Designing a minibinder against Oenococcus dihydrofolate reductase

Target, dihydrofolate reductase from Oenococcus: MITSIWAQSKNNVIGRNNRLPWSLPDDLKFFRQETKNKAVVMGRKTYESFGSKALPKRLNIILTSNMDFKSNDPEVKIVHSPIEAVNTAKEQHLPLYVIGGASVYESFMNMADRLLITLVDANIKGDTFAPNFSEKSFSLVSQCHHAQDKKHAYSFDFLTYERKNKSDQV

Starting design, an 84-residue minibinder: MIYLKNIDLKNLDDHQLFAVFNQGGFQDEFGEYLKEKRGINVEDIDAIASLTPEQREILLKLIEYYIGKNMTAKEAIEKLEEEL

Predicted structure:
Amino acid sequence: MITSIWAQSKNNVIGRNNRLPWSLPDDLKFFRQETKNKAVVMGRKTYESFGSKALPKRLNIILTSNMDFKSNDPEVKIVHSPIEAVNTAKEQHLPLYVIGGASVYESFMNMADRLLITLVDANIKGDTFAPNFSEKSFSLVSQCHHAQDKKHAYSFDFLTYERKNKSDQV
Amino acid sequence: MIYLKNIDLKNLDDHQLFAVFNQGGFQDEFGEYLKEKRGINVEDIDAIASLTPEQREILLKLIEYYIGKNMTAKEAIEKLEEEL
């Protein structure tokens, strides 16, 4: 199973100056809970934004066109295509989570089975945007509201989209 | 997702610290040590906001050693323990 996971504003912002433009503790815990003990695939820029360290307790897959990029970390695998990432996760019998950046979300969009989208109830200035996807290809199957509170400056919804089955042709 | 590239690792605010340990998964490397040996709960943003200056410095040193100096988690903890 391939899942893409991201948080975005109402105006499709996912980042500003290489940072999240909000702080939502329960969304950050959700991300950790969903991805822990799974395979994660990310671009080199996203990997470098973590200080070039593997996310602990996960198989870390770095997708890059740079054929000379290497890592000595046994928890890090370097791949050069989306299908190579999928095969790497399958060899370990792990679900695959696509965790960014923007170009990596786009590269996996036609392969993803599920989208986990946190929709923040705000229009926020930013420079990096969520991928486009077709509502003809995905159905919204769950929407769970999280209220604004002392720890969360914005309310937000956890949205789950599932790919429509192309084999539903009878 | 938090990006560390343009952040001063020596001067993170409470929300940035929370993001490092929770979204960044540092809880999975350091959480048991912090809870059992230092009484620090990094899974609770209010607990992070209530840290003493000494407790906050422990978190910042672990981040510097692990990320900045590219140590393993074990090496970072050992180095911290030698300084305390």
């Amino acid at each position: 199973m391939i899942t893409s996971i991201w948080a975005q504003s109402k105006n499709n912002v996912i980042g500003r100056n290489n940072r999240l433009p909000w702080s939502l503790p329960d969304d950050l815990k959700f991300f950790r809970q969903e991805t822990k003990n799974k395979a994660v695939v990310m671009g080199r820029k996203t990997y470098e934004s973590f200080g070039s360290k593997a996310l602990p307790k996960r198989l870390n897959i770095i997708l890059t066109s740079n054929m000379d990029f290497k890592s000595n970390d046994p928890e890090v695998k370097i791949v050069h295509s989306p299908i190579e990432a999928v095969n790497t996760a399958k060899e370990q019998h792990l679900p695959l989570y696509v965790i960014g950046g923007a170009s990596v979300y786009e590269s996996f969009m036609n392969m993803a089975d599920r989208l986990l989208i946190t929709l923040v109830d705000a229009n926020i200035k930013g420079d990096t945007f969520a991928p486009n996807f077709s509502e003809k290809s995905f159905s919204l199957v769950s929407q769970c509201h999280h209220a604004q509170d002392k720890k969360h400056a914005y309310s937000f919804d956890f949205l789950t989209y599932e790919r429509k089955n192309k084999s539903d042709q009878v | 997702m938090i990006y560390l590239k343009n952040i001063d690792l020596k001067n993170l605010d409470d929300h940035q610290l929370f993001a490092v340990f929770n979204q960044g998964g540092f809880q999975d490397e350091f959480g048991e040590y912090l809870k059992e040996k230092r009484g620090i709960n990094v899974e609770d943003i209010d607990a992070i906001a209530s840290l003493t200056p000494e407790q906050r410095e422990i978190l910042l040193k672990l981040i510097e050693y692990y990320i900045g100096k590219n140590m393993t988690a074990k090496e970072a903890i050992e180095k911290l323990e030698e300084e305390l």

Every structure here, and every judgement that binding rises, falls or holds steady, is computed rather than measured.

1. Problem: In the binder's first helix, Q16 grazes target R19, and G24 hardly reaches target L55 and P56. Is the Q16E+G24L candidate predicted to be a stronger binder than the starting design, or a weaker one? Solution: A stronger one, and it becomes the working design. E16 forms a salt bridge with target R19, while L24 rests against target F50 and L55 and hydrogen-bonds through its backbone to R58. Binder D28 and E43 give up salt bridges to target R58 and R32, respectively. The new charge pair and the covered hydrophobic patch could both help.

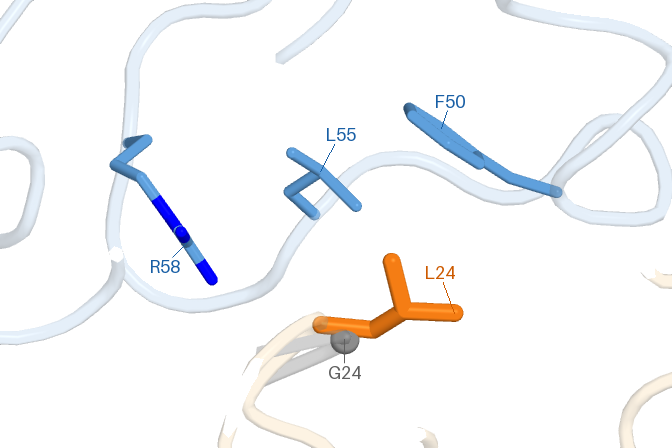
G24L beside target F50, L55 and R58, with the old side chain gray, the new one orange and target residues blue. Throughout, dashed lines are the polar contacts of just the one model drawn; the description keeps to bonds found in a majority of the models.

2. Problem: Binder N6, in the opening loop, has no steady partner, while D28 in helix 2 forms salt bridges with target R32 and K36. After N6M+D28N, is the binder expected to attach better? Solution: No, far less well, and the model cannot place it with confidence. Asparagine keeps aspartate's size but loses its charge, a plausible cost on this basic surface, though N6M may contribute.

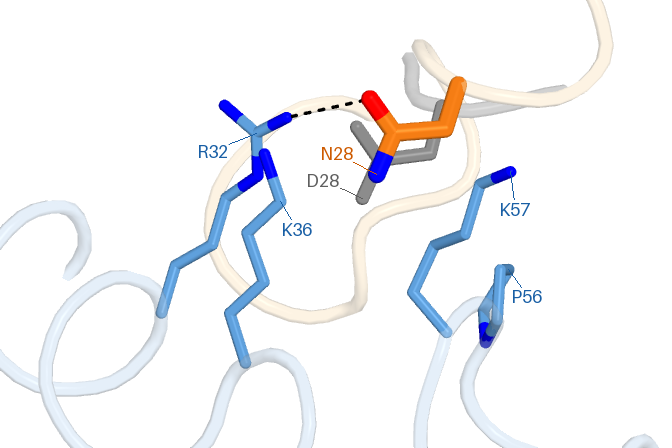
D28N with target R32, K36, P56 and K57.

3. Problem: Binder A19 in helix 1 lies against target L28, and N70, in a later loop, hydrogen-bonds to target K53. How does A19Y+N70Y alter predicted recognition of the target? Solution: It worsens sharply, and no reliable complex emerges. A tyrosine ring may not fit where alanine sat, and the hydrogen bond from position 70 is also at risk.

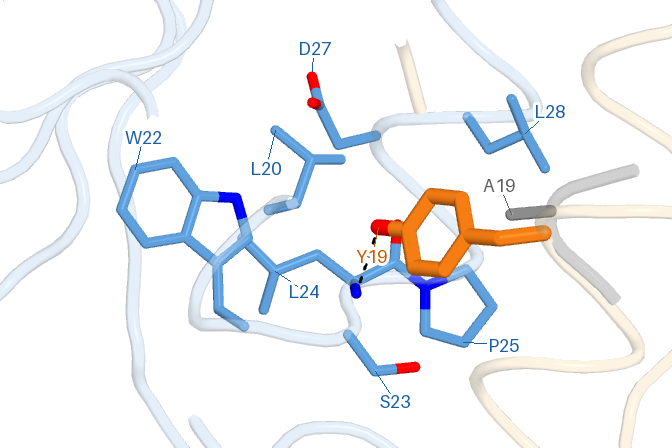
A19Y near target L20, W22, S23, P25 and L28.

4. Problem: Binder D28 pairs with target R32 and K36, and its neighbour E29 leans on target P56. What is the computed binding outcome of D28R+E29R? Solution: A large reduction, with no trustworthy pose. Two acids become bases beside a cluster of target arginines and lysines, so repulsion is the likely explanation.

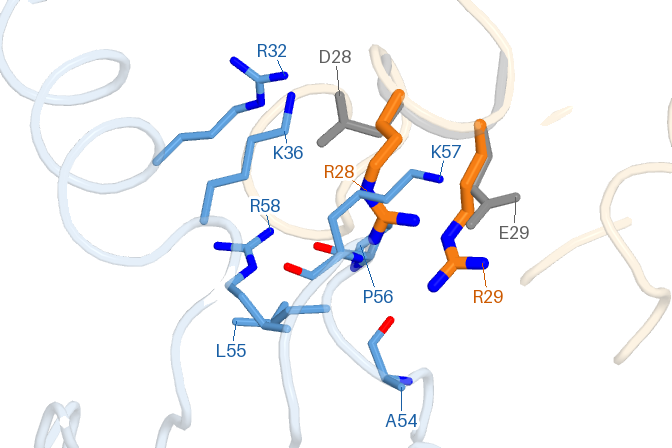
D28R+E29R laid onto the working design's pose, near target R32, K36, P56, K57 and R58.

5. Problem: Binder Q23 sits against target L28 and F31, and binder L24 covers target F50 and L55. What effect does Q23G+L24Y have on modelled recognition? Solution: Recognition suffers. Y24 keeps leucine's contacts and adds a hydrogen bond to the backbone of target S49, but G23 only brushes its neighbours, and binder I2 and H15 leave target L20. Removing the glutamine side chain probably leaves a gap, although the larger ring could share the blame.

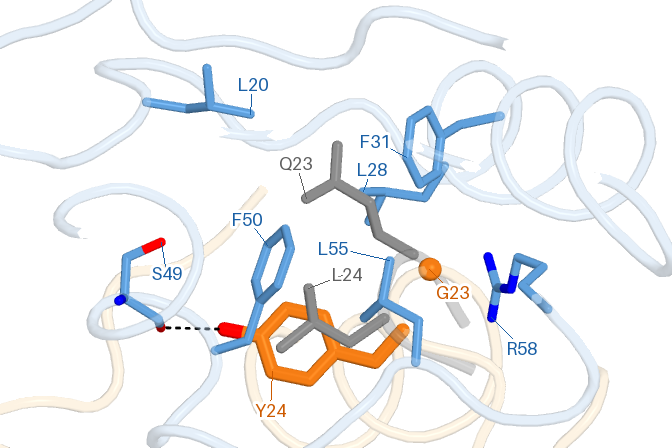
Q23G+L24Y among target L28, F31, S49, F50, L55 and R58.

6. Problem: Binder H15 in helix 1 touches target L20 and hydrogen-bonds to S23 and the W22 backbone. Binder E43, in a loop, makes a backbone hydrogen bond to target K29. Is H15F+E43K predicted to bind more strongly or more weakly? Solution: Neither; it binds about equally, and the working design stays. F15 trades hydrogen bonds for packing along target W22 to P25 and L28, perhaps an even exchange. K43 keeps the backbone bond, which needs no particular charge.

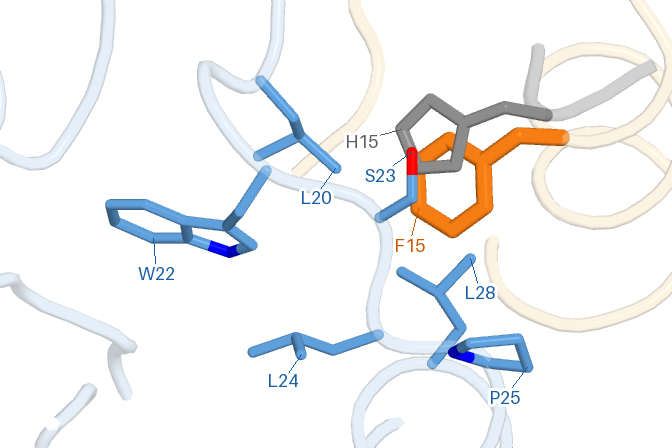
H15F with target L20, W22, S23, L24, P25 and L28.

7. Problem: Binder L24 contacts target F50, L55 and R58, and binder N70 hydrogen-bonds to target K53. Does the model have L24A+N70M attaching better? Solution: No, much less well. A24 retains the backbone bond to target R58 but reaches neither F50 nor L55, and M70 merely lies against K53. The backbone bond alone seems unable to make up for lost hydrophobic cover and a lost polar contact.

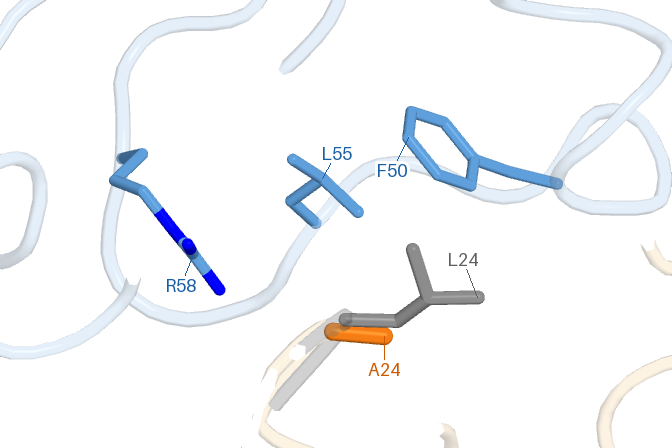
L24A with target F50, L55 and R58.

8. Problem: Binder H15 hydrogen-bonds to target W22 and S23, while binder L24 lies on target F50 and L55. How does H15Y+L24R change computed recognition? Solution: It deteriorates greatly, leaving the binder's placement uncertain. A ring at 15 was tolerated in candidate 6, so suspicion falls more on arginine, which brings positive charge to a hydrophobic patch near target R58. Tyrosine's extra hydroxyl could still matter.

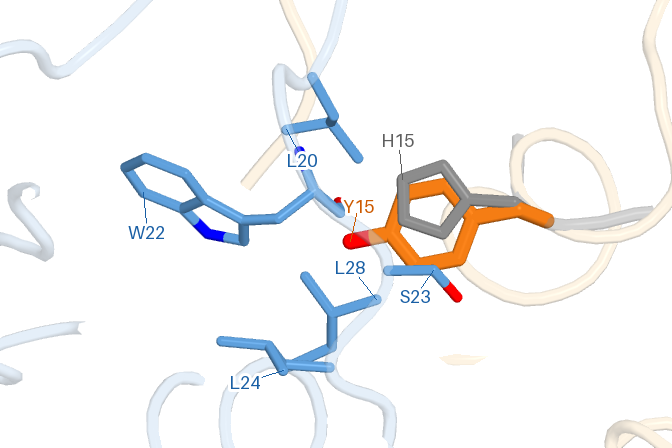
H15Y laid onto the working design's pose, near target L20, W22, S23 and L28.

9. Problem: Binder D13, just before helix 1, has no lasting target contact, and D46 in helix 3 forms a salt bridge with target K151. What binding outcome is predicted for D13Y+D46Q? Solution: A steep reduction, without a dependable model of the complex. Glutamine cannot supply that salt bridge, and losing both acids may weaken attraction to a basic target surface.

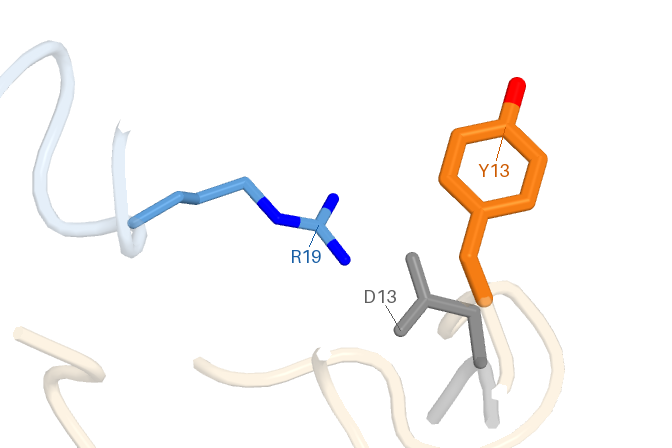
D13Y laid onto the working design's pose, near target R19.

10. Problem: Binder Y66 in helix 4 rests on target K53 and makes a backbone hydrogen bond to it, and binder N70 bonds to the same lysine. How well is Y66E+N70S expected to recognise the target? Solution: Far less well; no convincing pose is found. Glutamate might seem a natural partner for lysine, but the ring's packing and asparagine's reach may matter more here than charge.

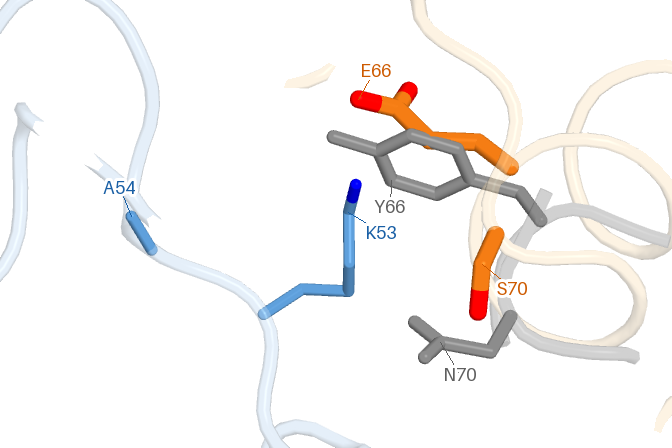
Y66E+N70S with target K53 and A54.

11. Problem: Binder H15 contacts target L20, W22 and S23, and F26 in helix 2 lies against target P56. Is H15N+F26L a stronger or a weaker binder in the prediction? Solution: A stronger one, and both mutations enter the working design. N15 keeps only the contact with target S23, hydrogen bond included, and L26 scarcely meets P56, while binder D28 regains packing on target K36. These contacts do not readily explain the gain; smaller side chains may let the helices settle better.

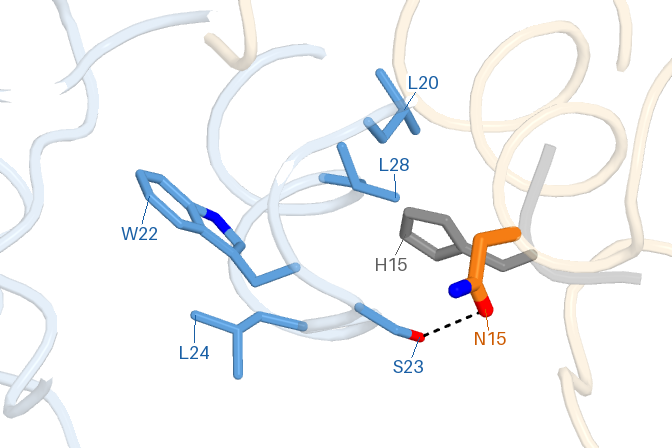
H15N with target L20, W22, S23, L24 and L28.

12. Problem: Binder F18 in helix 1 nestles against target P25, L28 and K29, and binder N70 bonds to target K53. After F18Y+N70K, is attachment predicted to improve? Solution: No, it falls a long way. Y18 loses target K29, and K70 bonds to the backbone of target G51 instead of K53. Binder M1, I2 and I7 also shed contacts. The hydroxyl may suit a largely nonpolar site poorly, and the new lysine may be repelled by K53.

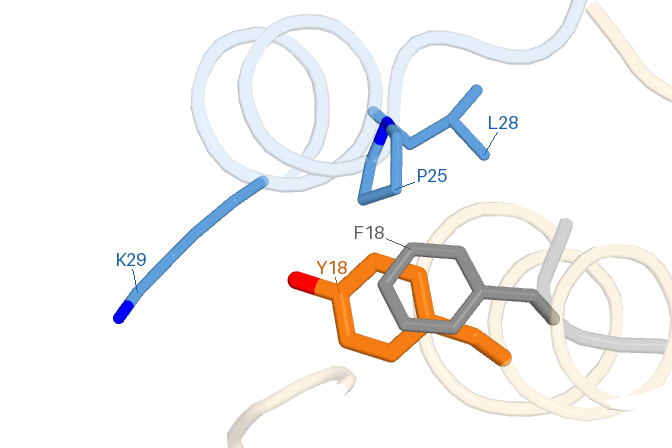
F18Y with target P25, L28 and K29.

13. Problem: Binder L24 covers target F50 and L55, and D44, in a binder loop, forms a salt bridge with target K151. How does L24F+D44Q alter modelled recognition? Solution: It worsens severely, and the pose becomes unreliable. Tyrosine could be accommodated at 24 in candidate 5, so bulk alone is a doubtful explanation. As in candidate 9, an acid facing target K151 is gone, which may be the greater cost.

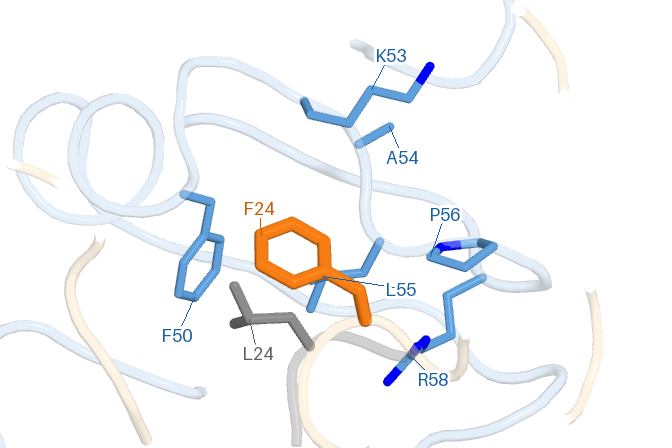
L24F near target F50, K53, L55, P56 and R58.

14. Problem: Binder N22 in helix 1 only skims target L28, K29 and R32, and binder M71, in a loop, makes a backbone hydrogen bond to target K53. What is the computed outcome of N22F+M71L? Solution: A reduction in binding. L71 keeps its bond and F22 now presses on those target neighbours, but binder A19 loses target L28, and binder L24 loses target L55 and R58. The ring may gain its contacts by nudging the helix away from more useful ones.

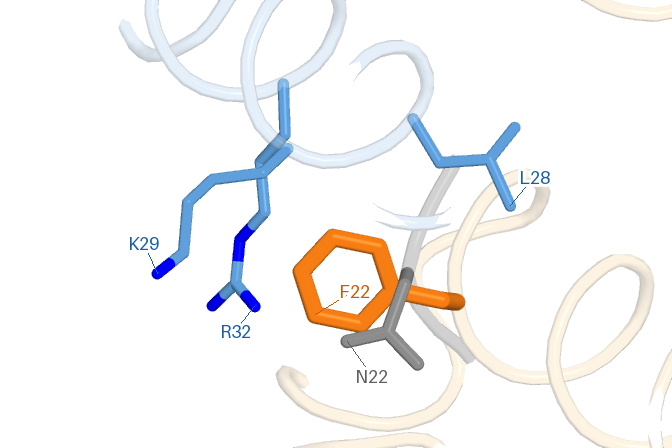
N22F with target L28, K29 and R32.

15. Problem: Binder G25, between the first two helices, lightly touches target R32, P56 and R58, and binder E43 has its backbone bond to target K29. What does G25L+E43D do to predicted recognition? Solution: Recognition suffers badly, and the binder shifts on the target. L25 gains no firm contact, D43 loses the bond, and binder Q23 leaves target F31. Since position 43 tolerated lysine, a turn that needs glycine is a reasonable suspect, though the mutations are not tested apart.

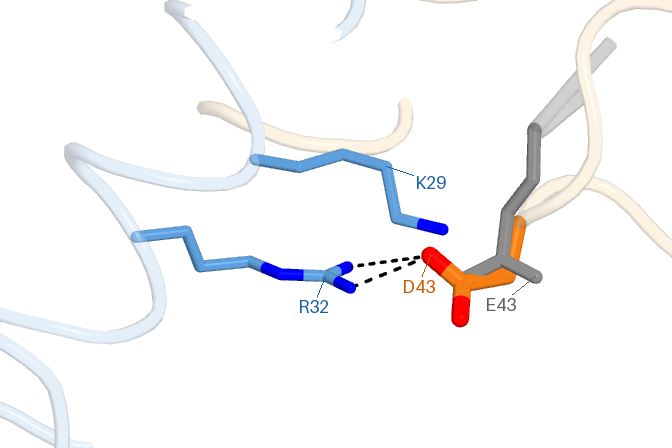
E43D with target K29 and R32.

16. Problem: Binder M1 tucks against target F31, F50 and I99, while binder L26 just brushes target P56. Is M1R+L26K expected to be stronger or weaker? Solution: Much weaker, with no credible placement. Arginine is probably ill suited to the hydrophobic pocket that methionine occupies, and lysine adds positive charge near a basic target loop.

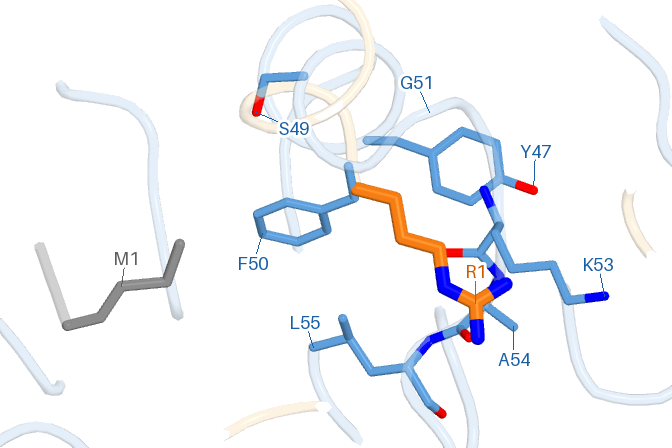
M1R laid onto the working design's pose, near target Y47, S49, F50, G51 and L55.

17. Problem: Binder I7, in the opening loop, lies against target R19, and binder L24 contacts target F50, L55 and R58. Does I7L+L24I attach better in the model? Solution: Yes, and it becomes the working design. L7 stays on target R19, and I24 keeps L55 and the backbone bond to R58 but lets go of F50. Binder M1 also loses target I99. Both mutations only move a branch in the side chain, so a subtler fit may be responsible; the contacts do not account for it.

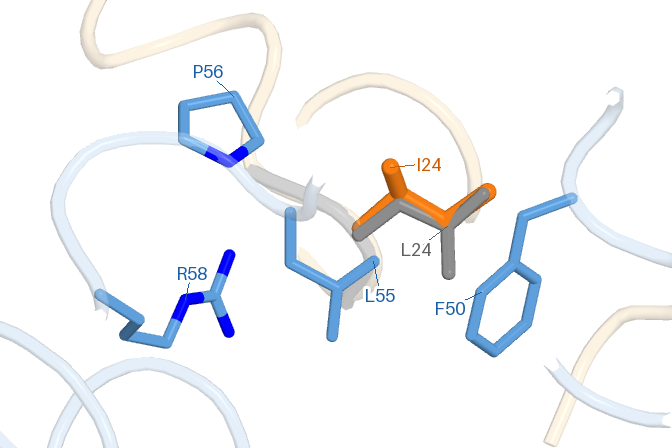
L24I with target F50, L55, P56 and R58.

18. Problem: Binder K5, in the opening loop, lies against target S49 and bonds to it backbone to backbone, while binder N22 skims target L28, K29 and R32. How does K5R+N22Y change predicted recognition? Solution: It worsens markedly. R5 exchanges target S49 for a salt bridge with E48, Y22 rests on target K29, and binder D44 loses its salt bridge with target K151. The new charge pair may be a poor trade for the backbone pairing, and a ring at 22 again accompanies a decline.

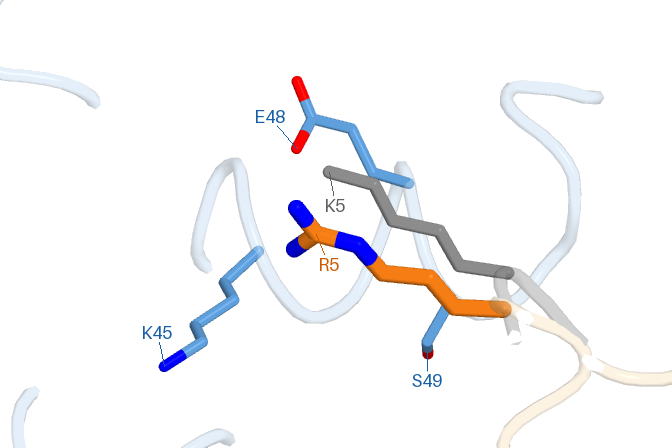
K5R with target K45, E48 and S49.

The best design is candidate 17, which carries I7L+H15N+Q16E+G24I+F26L and is predicted to bind far better than the start, with a confidently modelled interface.

Final design: MIYLKNLDLKNLDDNELFAVFNQIGLQDEFGEYLKEKRGINVEDIDAIASLTPEQREILLKLIEYYIGKNMTAKEAIEKLEEEL

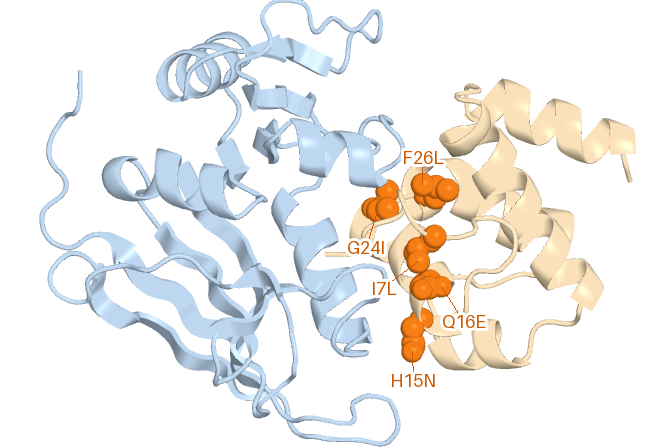
The whole final complex, with the target pale blue, the binder pale orange and side chains that differ from the start as orange spheres.

What does this target want from a binder? Since every candidate changes two residues, the lessons for single positions are inferences. The predictions favor a hydrophobic centre: binder M1 against target F31 and F50, F18 against target P25 and L28, and leucine or isoleucine at 24 against target L55. Binder Q23 adds packing on target L28 and F31.

Around that centre, they favor acids facing the target's basic residues: binder E16 for R19, D28 for R32 and K36, and D44 and D46 for K151. Hydrogen bonds complete the interface, with the backbones of binder L4 and K5 pairing with target S49, binder N15 meeting target S23, and binder Y66, N70 and M71 holding target K53. Every candidate that replaces N70 fares far worse.

The predictions argue against removing the acids at 28, 44 and 46, putting positive charge at 1 or 24, and trimming 23 or 24 to a tiny residue. They also favor keeping binder A19, N22 and G25 small, because a larger side chain, even when it adds contacts, may displace better ones.